Scientist: How does a nanobody grip a site that combines an aromatic ring and charged side chains on helices with loops whose polar backbone could just as well bond to water? The target is a thioredoxin domain-containing protein from Alphaproteobacteria.

Its sequence is: MYRLFAIVAASIALLGCQQPAASAQLNDTARDEVREIVRDYILENPEIIEEALIELQRRARAREMQAVYNAVAANSEAIFNDARDPRLGPDDAEVVIIEFMDYKCSYCRVAAAWVEDVREQYGDRVQIVFKEYPILGDDSIEAARAALAALRQGEEVYAAFHLAMVRSSGPLPSARIDQLATVSGVDVARMRTDMDDPAIMAHINQVHSLGRALNVTGTPFFIVDGTVIPGANEMALDEALAAALRG

The starting nanobody is: EVQLVESGGGLVQPGGSLRLSCAASGFSLSDTPAIGWVRRAPGKGEELVAYIDPKYDITWYADSVKGRFTISADISKNTAYLQMNSLRVEDTAVYYCARNQAGGSSIRIYEYWGQGTLVTVSS

This is the structural model for those sequences.
Amino acid sequence: MYRLFAIVAASIALLGCQQPAASAQLNDTARDEVREIVRDYILENPEIIEEALIELQRRARAREMQAVYNAVAANSEAIFNDARDPRLGPDDAEVVIIEFMDYKCSYCRVAAAWVEDVREQYGDRVQIVFKEYPILGDDSIEAARAALAALRQGEEVYAAFHLAMVRSSGPLPSARIDQLATVSGVDVARMRTDMDDPAIMAHINQVHSLGRALNVTGTPFFIVDGTVIPGANEMALDEALAAALRG
Amino acid sequence: EVQLVESGGGLVQPGGSLRLSCAASGFSLSDTPAIGWVRRAPGKGEELVAYIDPKYDITWYADSVKGRFTISADISKNTAYLQMNSLRVEDTAVYYCARNQAGGSSIRIYEYWGQGTLVTVSS
Repeated sequence: MYRLFAIVAASIALLGCQQPAASAQLNDTARDEVREIVRDYILENPEIIEEALIELQRRARAREMQAVYNAVAANSEAIFNDARDPRLGPDDAEVVIIEFMDYKCSYCRVAAAWVEDVREQYGDRVQIVFKEYPILGDDSIEAARAALAALRQGEEVYAAFHLAMVRSSGPLPSARIDQLATVSGVDVARMRTDMDDPAIMAHINQVHSLGRALNVTGTPFFIVDGTVIPGANEMALDEALAAALRG
Repeated sequence: EVQLVESGGGLVQPGGSLRLSCAASGFSLSDTPAIGWVRRAPGKGEELVAYIDPKYDITWYADSVKGRFTISADISKNTAYLQMNSLRVEDTAVYYCARNQAGGSSIRIYEYWGQGTLVTVSS
């Protein structure tokens, strides 16, 4: 009985020692056949490449959005507690809405209508914080400087002037900015003097640095009580605001 | 199913003109916030060139093309157009039509890219 077990054990050991080499040799022809099957499948069904590219784009967007939320957490003081920022509504509001905006951005006109509707419907329950984010050239920069200078004359004067500029279609040359300031109750001479204060550009530059940290590549860009909403997406904005007001 | 089909690309000399078309199906151009043109030049990233939003009567152009390119839409044909005039070598790219549901100037919010049409500007 013991001699039969020794022969079987030796045979098993010899077979086990050859597994890696046999696997590699047996798989070479099968690998070529599998490559041909895969090639033919892709050529017969090329839409699977489109599906894979769409999924890669979805994954890249998800990673990018997570990075934005991490940056919001890391920059919370600069986002929510900058005393230089224009604010409409009380500091003890239930919900704070942050908007990065540019006066030459046409969708910021759509966003302004949404903000006005929110302020009318919810009153003191919401506070709007504007980040003056000029990214559309020299007219945008001048309009942002003018708005922040006008803020020194009062929040209600700022609000009227802000709305007048964001609703304005077309270019915002200096004469147009002054005209809109006048009809909004701004003292234009004072505004133009205050626009030369380096503190105003220092504020705008810090908003630009914050926008880069948050990857704000376009306007409008909203943060609704910690929820990030790029663009004038009124459905997403309404949903985020409703959720924030419940909580 | 949503589809965007670009056409009208080709080879043109500097100073020339081309008109690109974007035929939409599976949705109406009157229902989406914007339709836009994105270009990808050799060895460069993506650039949002222009968009139109018929719902809000908005048009927009990148500074690189402003005054030379005109975007338009024909709702009855469900087709957007990019008229490209005074073309430069730097305008050489694959041009894509894209849909935006969110409204805004960020390329990140554009979805449903078409197949692209090649524009080559060369002497």

Colleague: Every structure and outcome here comes from a model's prediction, with nothing measured at the bench. Initially, binder Pro33 in CDR1 and Tyr51, Asp53 and Ile58 in CDR2 surround target Tyr107, while binder Tyr56 rests on target Val110. In CDR3, Ala102 and Gly103 pair with the target backbone around Ala232, binder Ser106 hydrogen-bonds to target Thr217, and binder Arg108 forms a salt bridge with target Glu64. Each mutant is compared with its parent, the best design up to that point.

Scientist: What do D53Y and T59L do together in CDR2?

Colleague: The modelled interface deteriorates, so the parent stays. Binder Asp53 lies against target Tyr107 and hydrogen-bonds to it, whereas binder Thr59 has no lasting contact. The mutant cannot be placed reliably. Losing the small hydrogen-bond acceptor is a plausible cause, but the two substitutions are not separated.

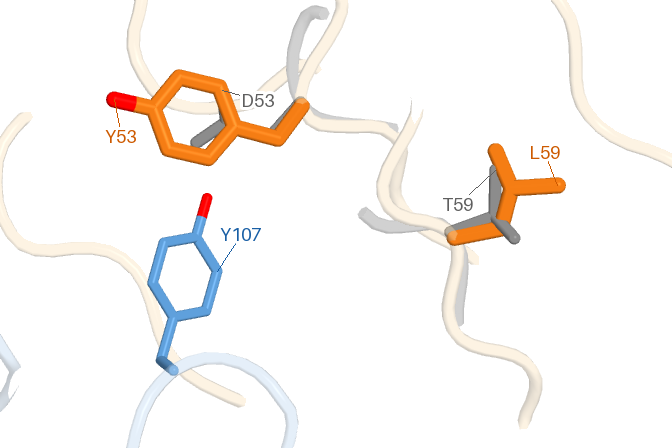
D53Y and T59L overlaid on the parent's pose near target Tyr107, with old side chains gray, new ones orange and target residues blue. These views use one predicted model apiece and draw its polar contacts as dashes; a bond that most other predictions lack is treated as absent in the text.

Scientist: What about A102G, in CDR3?

Colleague: It is predicted to be neutral and is not kept. Glycine makes the same backbone hydrogen bonds to target Ala232 and Asn233 as alanine, suggesting that the methyl group adds little.

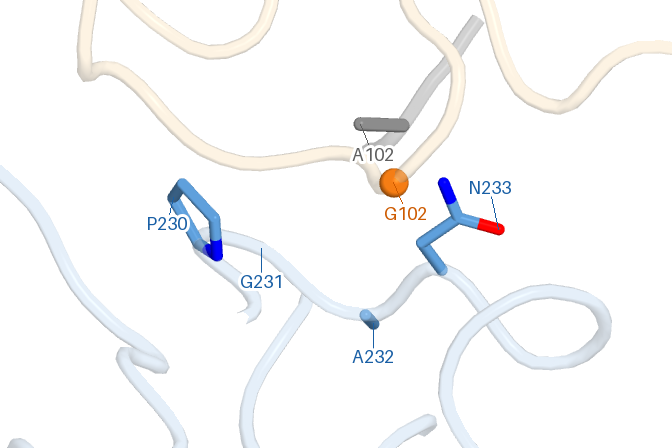
A102G beside target Pro230, Gly231, Ala232 and Asn233.

Scientist: How does I58R fare in CDR2?

Colleague: It scores below the parent. The isoleucine sits against target Ser106 and Tyr107, and with arginine no dependable pose emerges. I infer that a long, charged side chain is a poor replacement for compact hydrocarbon beside that ring.

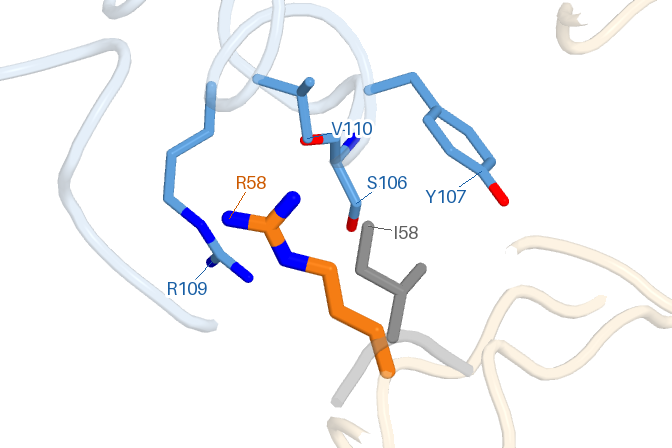
I58R overlaid on the parent's pose, with target Ser106, Tyr107, Arg109 and Val110.

Scientist: And P33L in CDR1?

Colleague: That is predicted to be deleterious. The proline's backbone hydrogen-bonds to target Tyr107, while the leucine mutant's placement is uncertain. Leucine may remove proline's restraint on the loop without offering a useful contact in return.

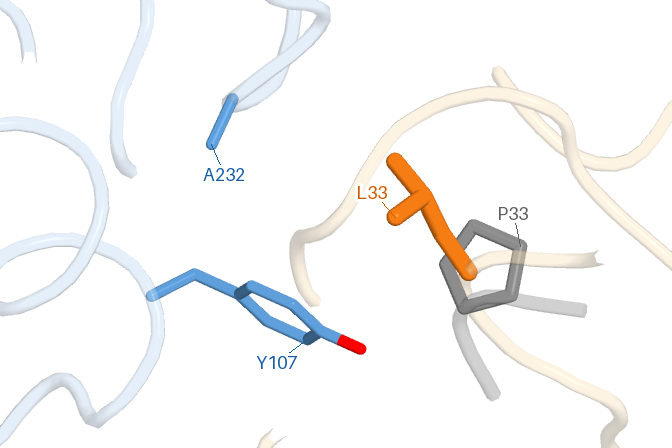
P33L near target Tyr107 and Ala232.

Scientist: What happens with S105N in CDR3?

Colleague: The modelled interface improves, and this mutant becomes the parent. Serine only brushes target Gly218 and Thr219, but asparagine hydrogen-bonds to the backbone of Thr219. Its amide can both donate and accept hydrogen bonds, and probably meets that loop more readily than serine's hydroxyl.

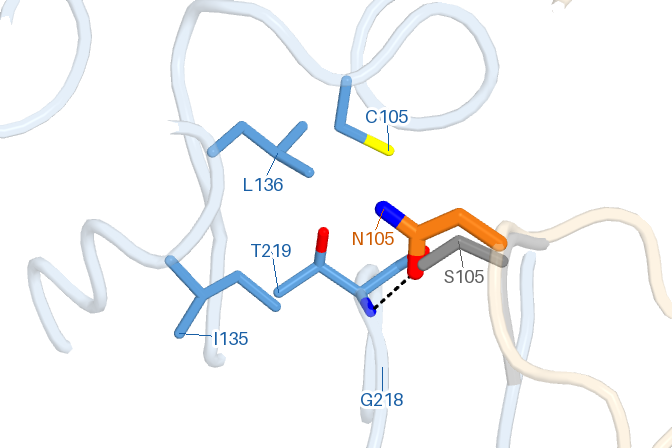
S105N among target Cys105, Ile135, Leu136, Gly218 and Thr219.

Scientist: What does N105I do at the same position?

Colleague: It scores below the new parent and has no trustworthy pose. An isoleucine side chain cannot reproduce the hydrogen bond to the backbone of target Thr219, so it may cover a polar group without satisfying it.

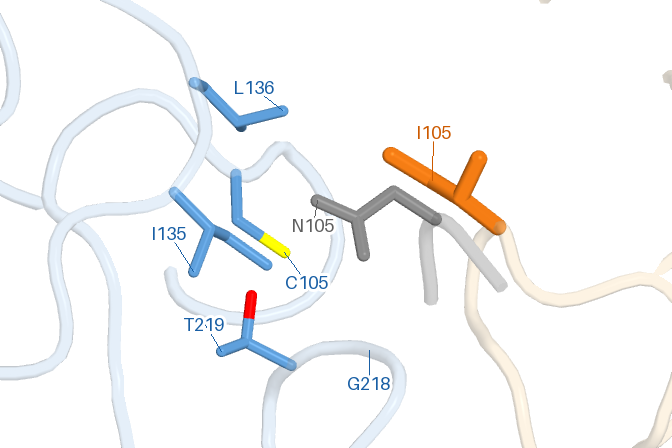
N105I with target Cys105, Ile135, Leu136, Gly218 and Thr219.

Scientist: And N105T?

Colleague: The modelled interface deteriorates, so asparagine stays. Threonine loses the hydrogen bond and only grazes target Gly218 and Thr219, much like the original serine. Polarity alone seems insufficient, and reach and geometry probably matter too.

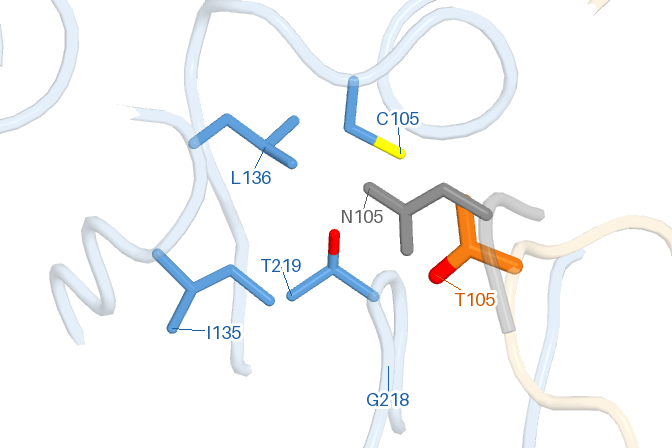
N105T with target Cys105, Ile135, Leu136, Gly218 and Thr219.

Scientist: How about G103P, nearby in CDR3?

Colleague: It is predicted to be deleterious. Proline retains glycine's backbone bond to target Ala232 and adds packing against that residue and target Tyr107. However, neighbouring binder Ala102 loses its backbone bonds to target Ala232 and Asn233. The rigid ring may pull the loop out of alignment, costing more than the packing returns.

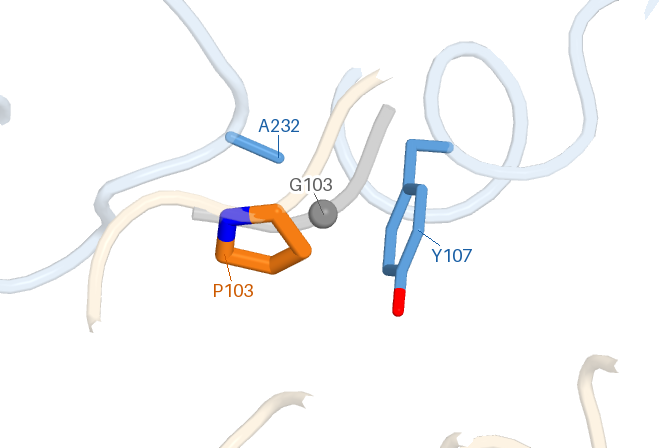
G103P beside target Tyr107 and Ala232.

Scientist: What comes of combining Y56F in CDR2 with G103T?

Colleague: The pair scores below the parent. There, binder Tyr56 touches target Val110, bonds through its backbone to target Arg109, and hydrogen-bonds to target Glu234, while binder Gly103 pairs with target Ala232. The mutant's pose is unresolved. Phenylalanine lacks the hydroxyl for the glutamate, and threonine may crowd the backbone pairing; either could be responsible.

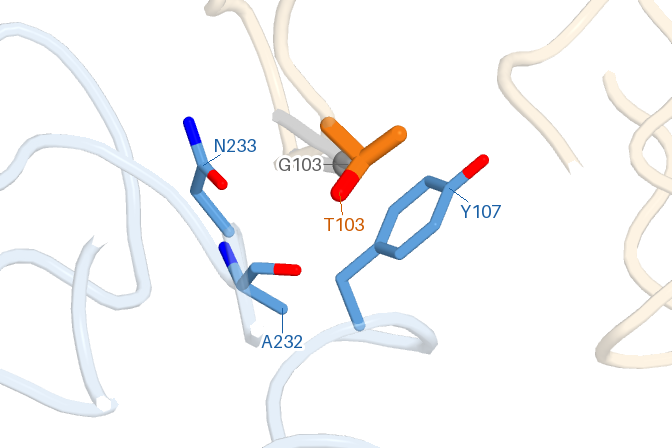
G103T near target Tyr107, Ala232 and Asn233.

Scientist: And G103E with R108Y, both in CDR3?

Colleague: The modelled interface deteriorates sharply, leaving no reliable pose. In the parent, binder Arg108 forms a salt bridge with target Glu64, hydrogen-bonds to target Asn215 and leans on target Thr217. Tyrosine cannot supply that positive charge, and glutamate adds bulk and charge where glycine meets target Ala232. Both could hurt, though their shares are unknown.

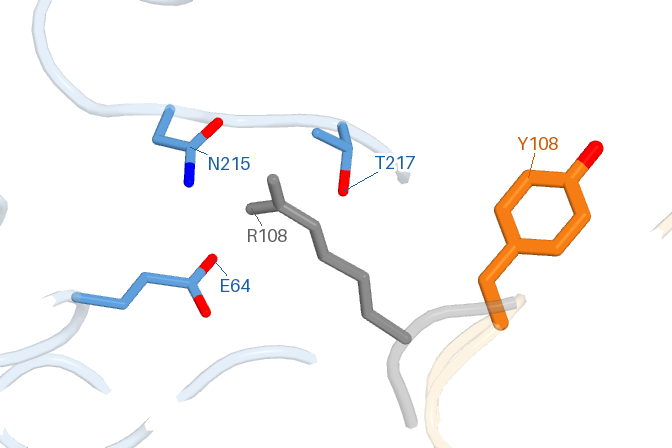
R108Y overlaid on the parent's pose, with target Glu64, Asn215 and Thr217.

Scientist: What does P33Y do in CDR1?

Colleague: It scores far above the parent and is carried forward. Proline makes only glancing contact with target Tyr107 in that parent. Tyrosine packs against the ring and hydrogen-bonds to the backbone of target Ala232 and Glu234. Elsewhere, binder Ala34 gains a backbone bond to Tyr107, and binder Asn105 and Ser106 settle against target Thr219 and Thr217, respectively. A ring tipped with a hydroxyl apparently bridges the site's aromatic and polar parts, which leucine cannot do.

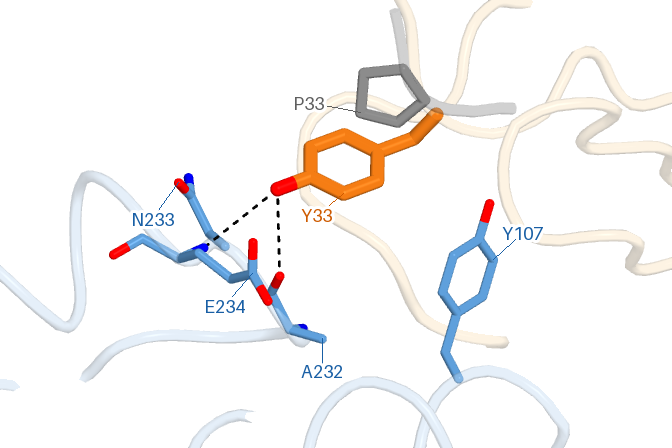
P33Y with target Tyr107, Ala232, Asn233 and Glu234.

Scientist: How does E111D fare in CDR3?

Colleague: It is predicted to be deleterious and is dropped. Glutamate only just reaches target Arg61, and the shorter aspartate has no persistent contact. Binder Ala34 also loses its bond to target Tyr107, and binder Asn105 loses packing and a hydrogen bond with target Thr219. The effect may be indirect, since the local contact explains little.

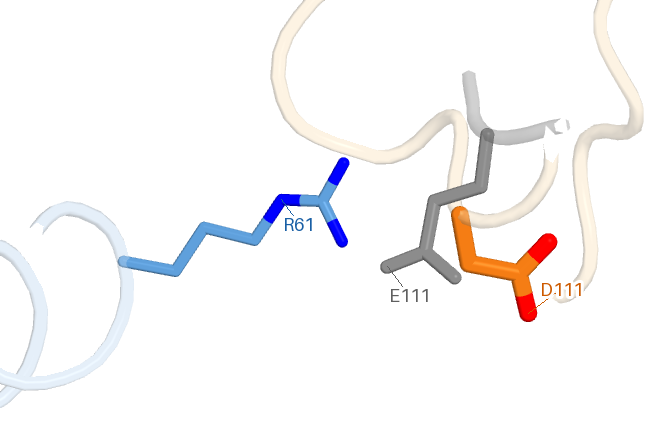
E111D near target Arg61.

Scientist: What about A102E together with I109A in CDR3?

Colleague: The modelled interface improves, and both enter the parent. Glutamate keeps the backbone bonds to target Ala232 and Asn233 and adds packing against target Pro230. Binder Ile109 only skims that proline, and its alanine replacement has no steady partner. Binder Asn105 now meets target Cys105, and binder Glu111 forms a salt bridge with target Arg61, although binder Tyr51 leaves target Tyr107. The loop may be seated better, but neither substitution can take sole credit.

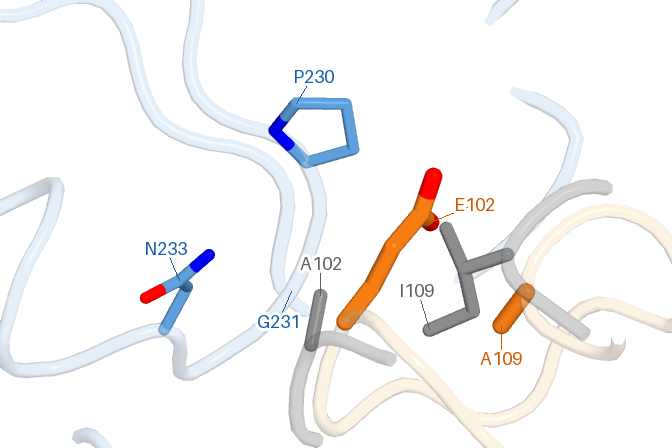
A102E and I109A beside target Pro230, Gly231 and Asn233.

Scientist: What does E111D do in this parent?

Colleague: Here it is predicted to be neutral, and glutamate stays. Aspartate gives up the packing and salt bridge with target Arg61, while binder Tyr56 gains a hydrogen bond to target Glu234. That gain may compensate, or the bridge may be worth little. The same substitution can evidently fare differently in different parents.

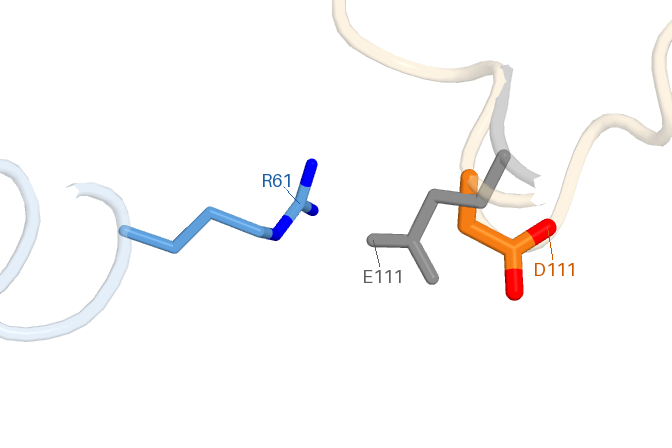
E111D and target Arg61.

Scientist: And E102I in CDR3?

Colleague: It scores about level with the parent, which is retained. Isoleucine preserves the packing against target Pro230 and the backbone bonds to target Ala232 and Asn233, so the negative charge seems dispensable. Binder Tyr56 gains its bond to target Glu234, while binder Ser106 loses its hold on target Thr217 and binder Glu111 loses its salt bridge.

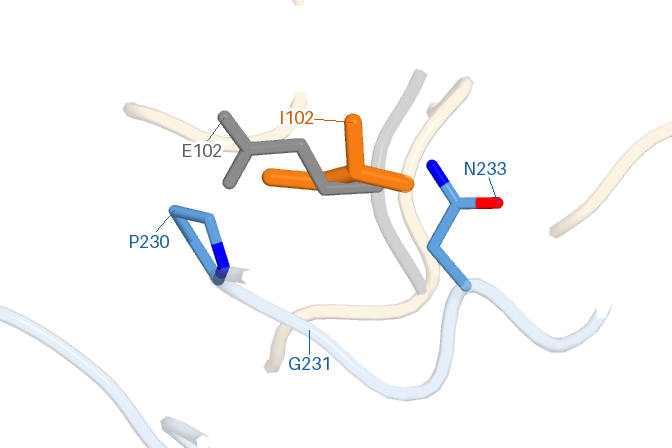
E102I beside target Pro230, Gly231 and Asn233.

Scientist: What happens with E102W and N105S in that loop?

Colleague: The mutant scores far below the parent. Tryptophan covers target Pro230 and Gly231 and keeps the backbone bond to Ala232, but loses the one to Asn233. Serine still bonds to the backbone of target Thr219, yet lacks asparagine's bond to that side chain and its packing against target Cys105 and Thr219. Binder Ser106 also loses packing against target Thr217, though binder Tyr56 gains a bond to target Glu234. Excess bulk at one position, reduced contact at the other, or both could explain the decline.

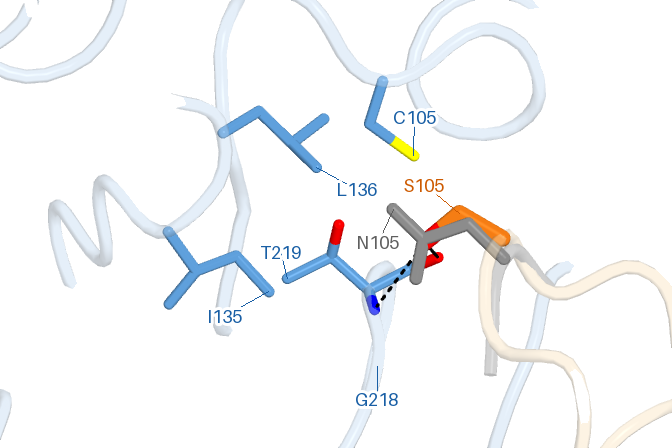
N105S among target Cys105, Ile135, Leu136, Gly218 and Thr219.

Scientist: Which design comes out best overall?

Colleague: The one carrying P33Y, A102E, S105N and I109A. It scores far above the starting nanobody, and its interface is predicted with confidence.

Its sequence is: EVQLVESGGGLVQPGGSLRLSCAASGFSLSDTYAIGWVRRAPGKGEELVAYIDPKYDITWYADSVKGRFTISADISKNTAYLQMNSLRVEDTAVYYCARNQEGGNSIRAYEYWGQGTLVTVSS

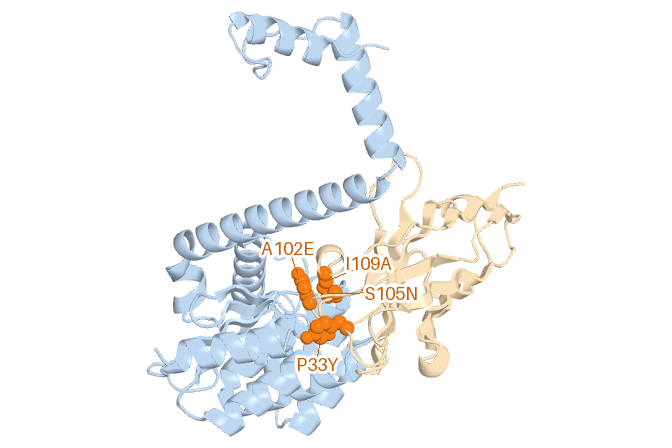
The whole final complex, with the target pale blue, the binder pale orange and side chains that differ from the start as orange spheres.

Scientist: So what does this target want from a binder?

Colleague: The predictions favor packing around target Tyr107 combined with hydrogen bonds to the target's loop backbones. On the binder, that means tyrosine at 33, which does both, and asparagine at 105 facing target Thr219. They favor keeping glycine at 103 for backbone pairing. Binder position 102 is more tolerant, with glutamate or isoleucine lying against target Pro230 while the backbone bonds persist.

They also favor retaining the binder's hydrophobic Ile58. Its small acceptor Asp53, aromatic Tyr56 and positive Arg108 look worth keeping too, though that evidence comes from paired substitutions. The salt bridge to target Arg61 appears less important.

On the binder, the predictions argue against leucine at 33, arginine at 58, proline at 103, isoleucine or threonine at 105, and tryptophan at 102 combined with serine at 105. Extra packing looks like a poor trade whenever it costs backbone pairing with target Ala232 or Asn233.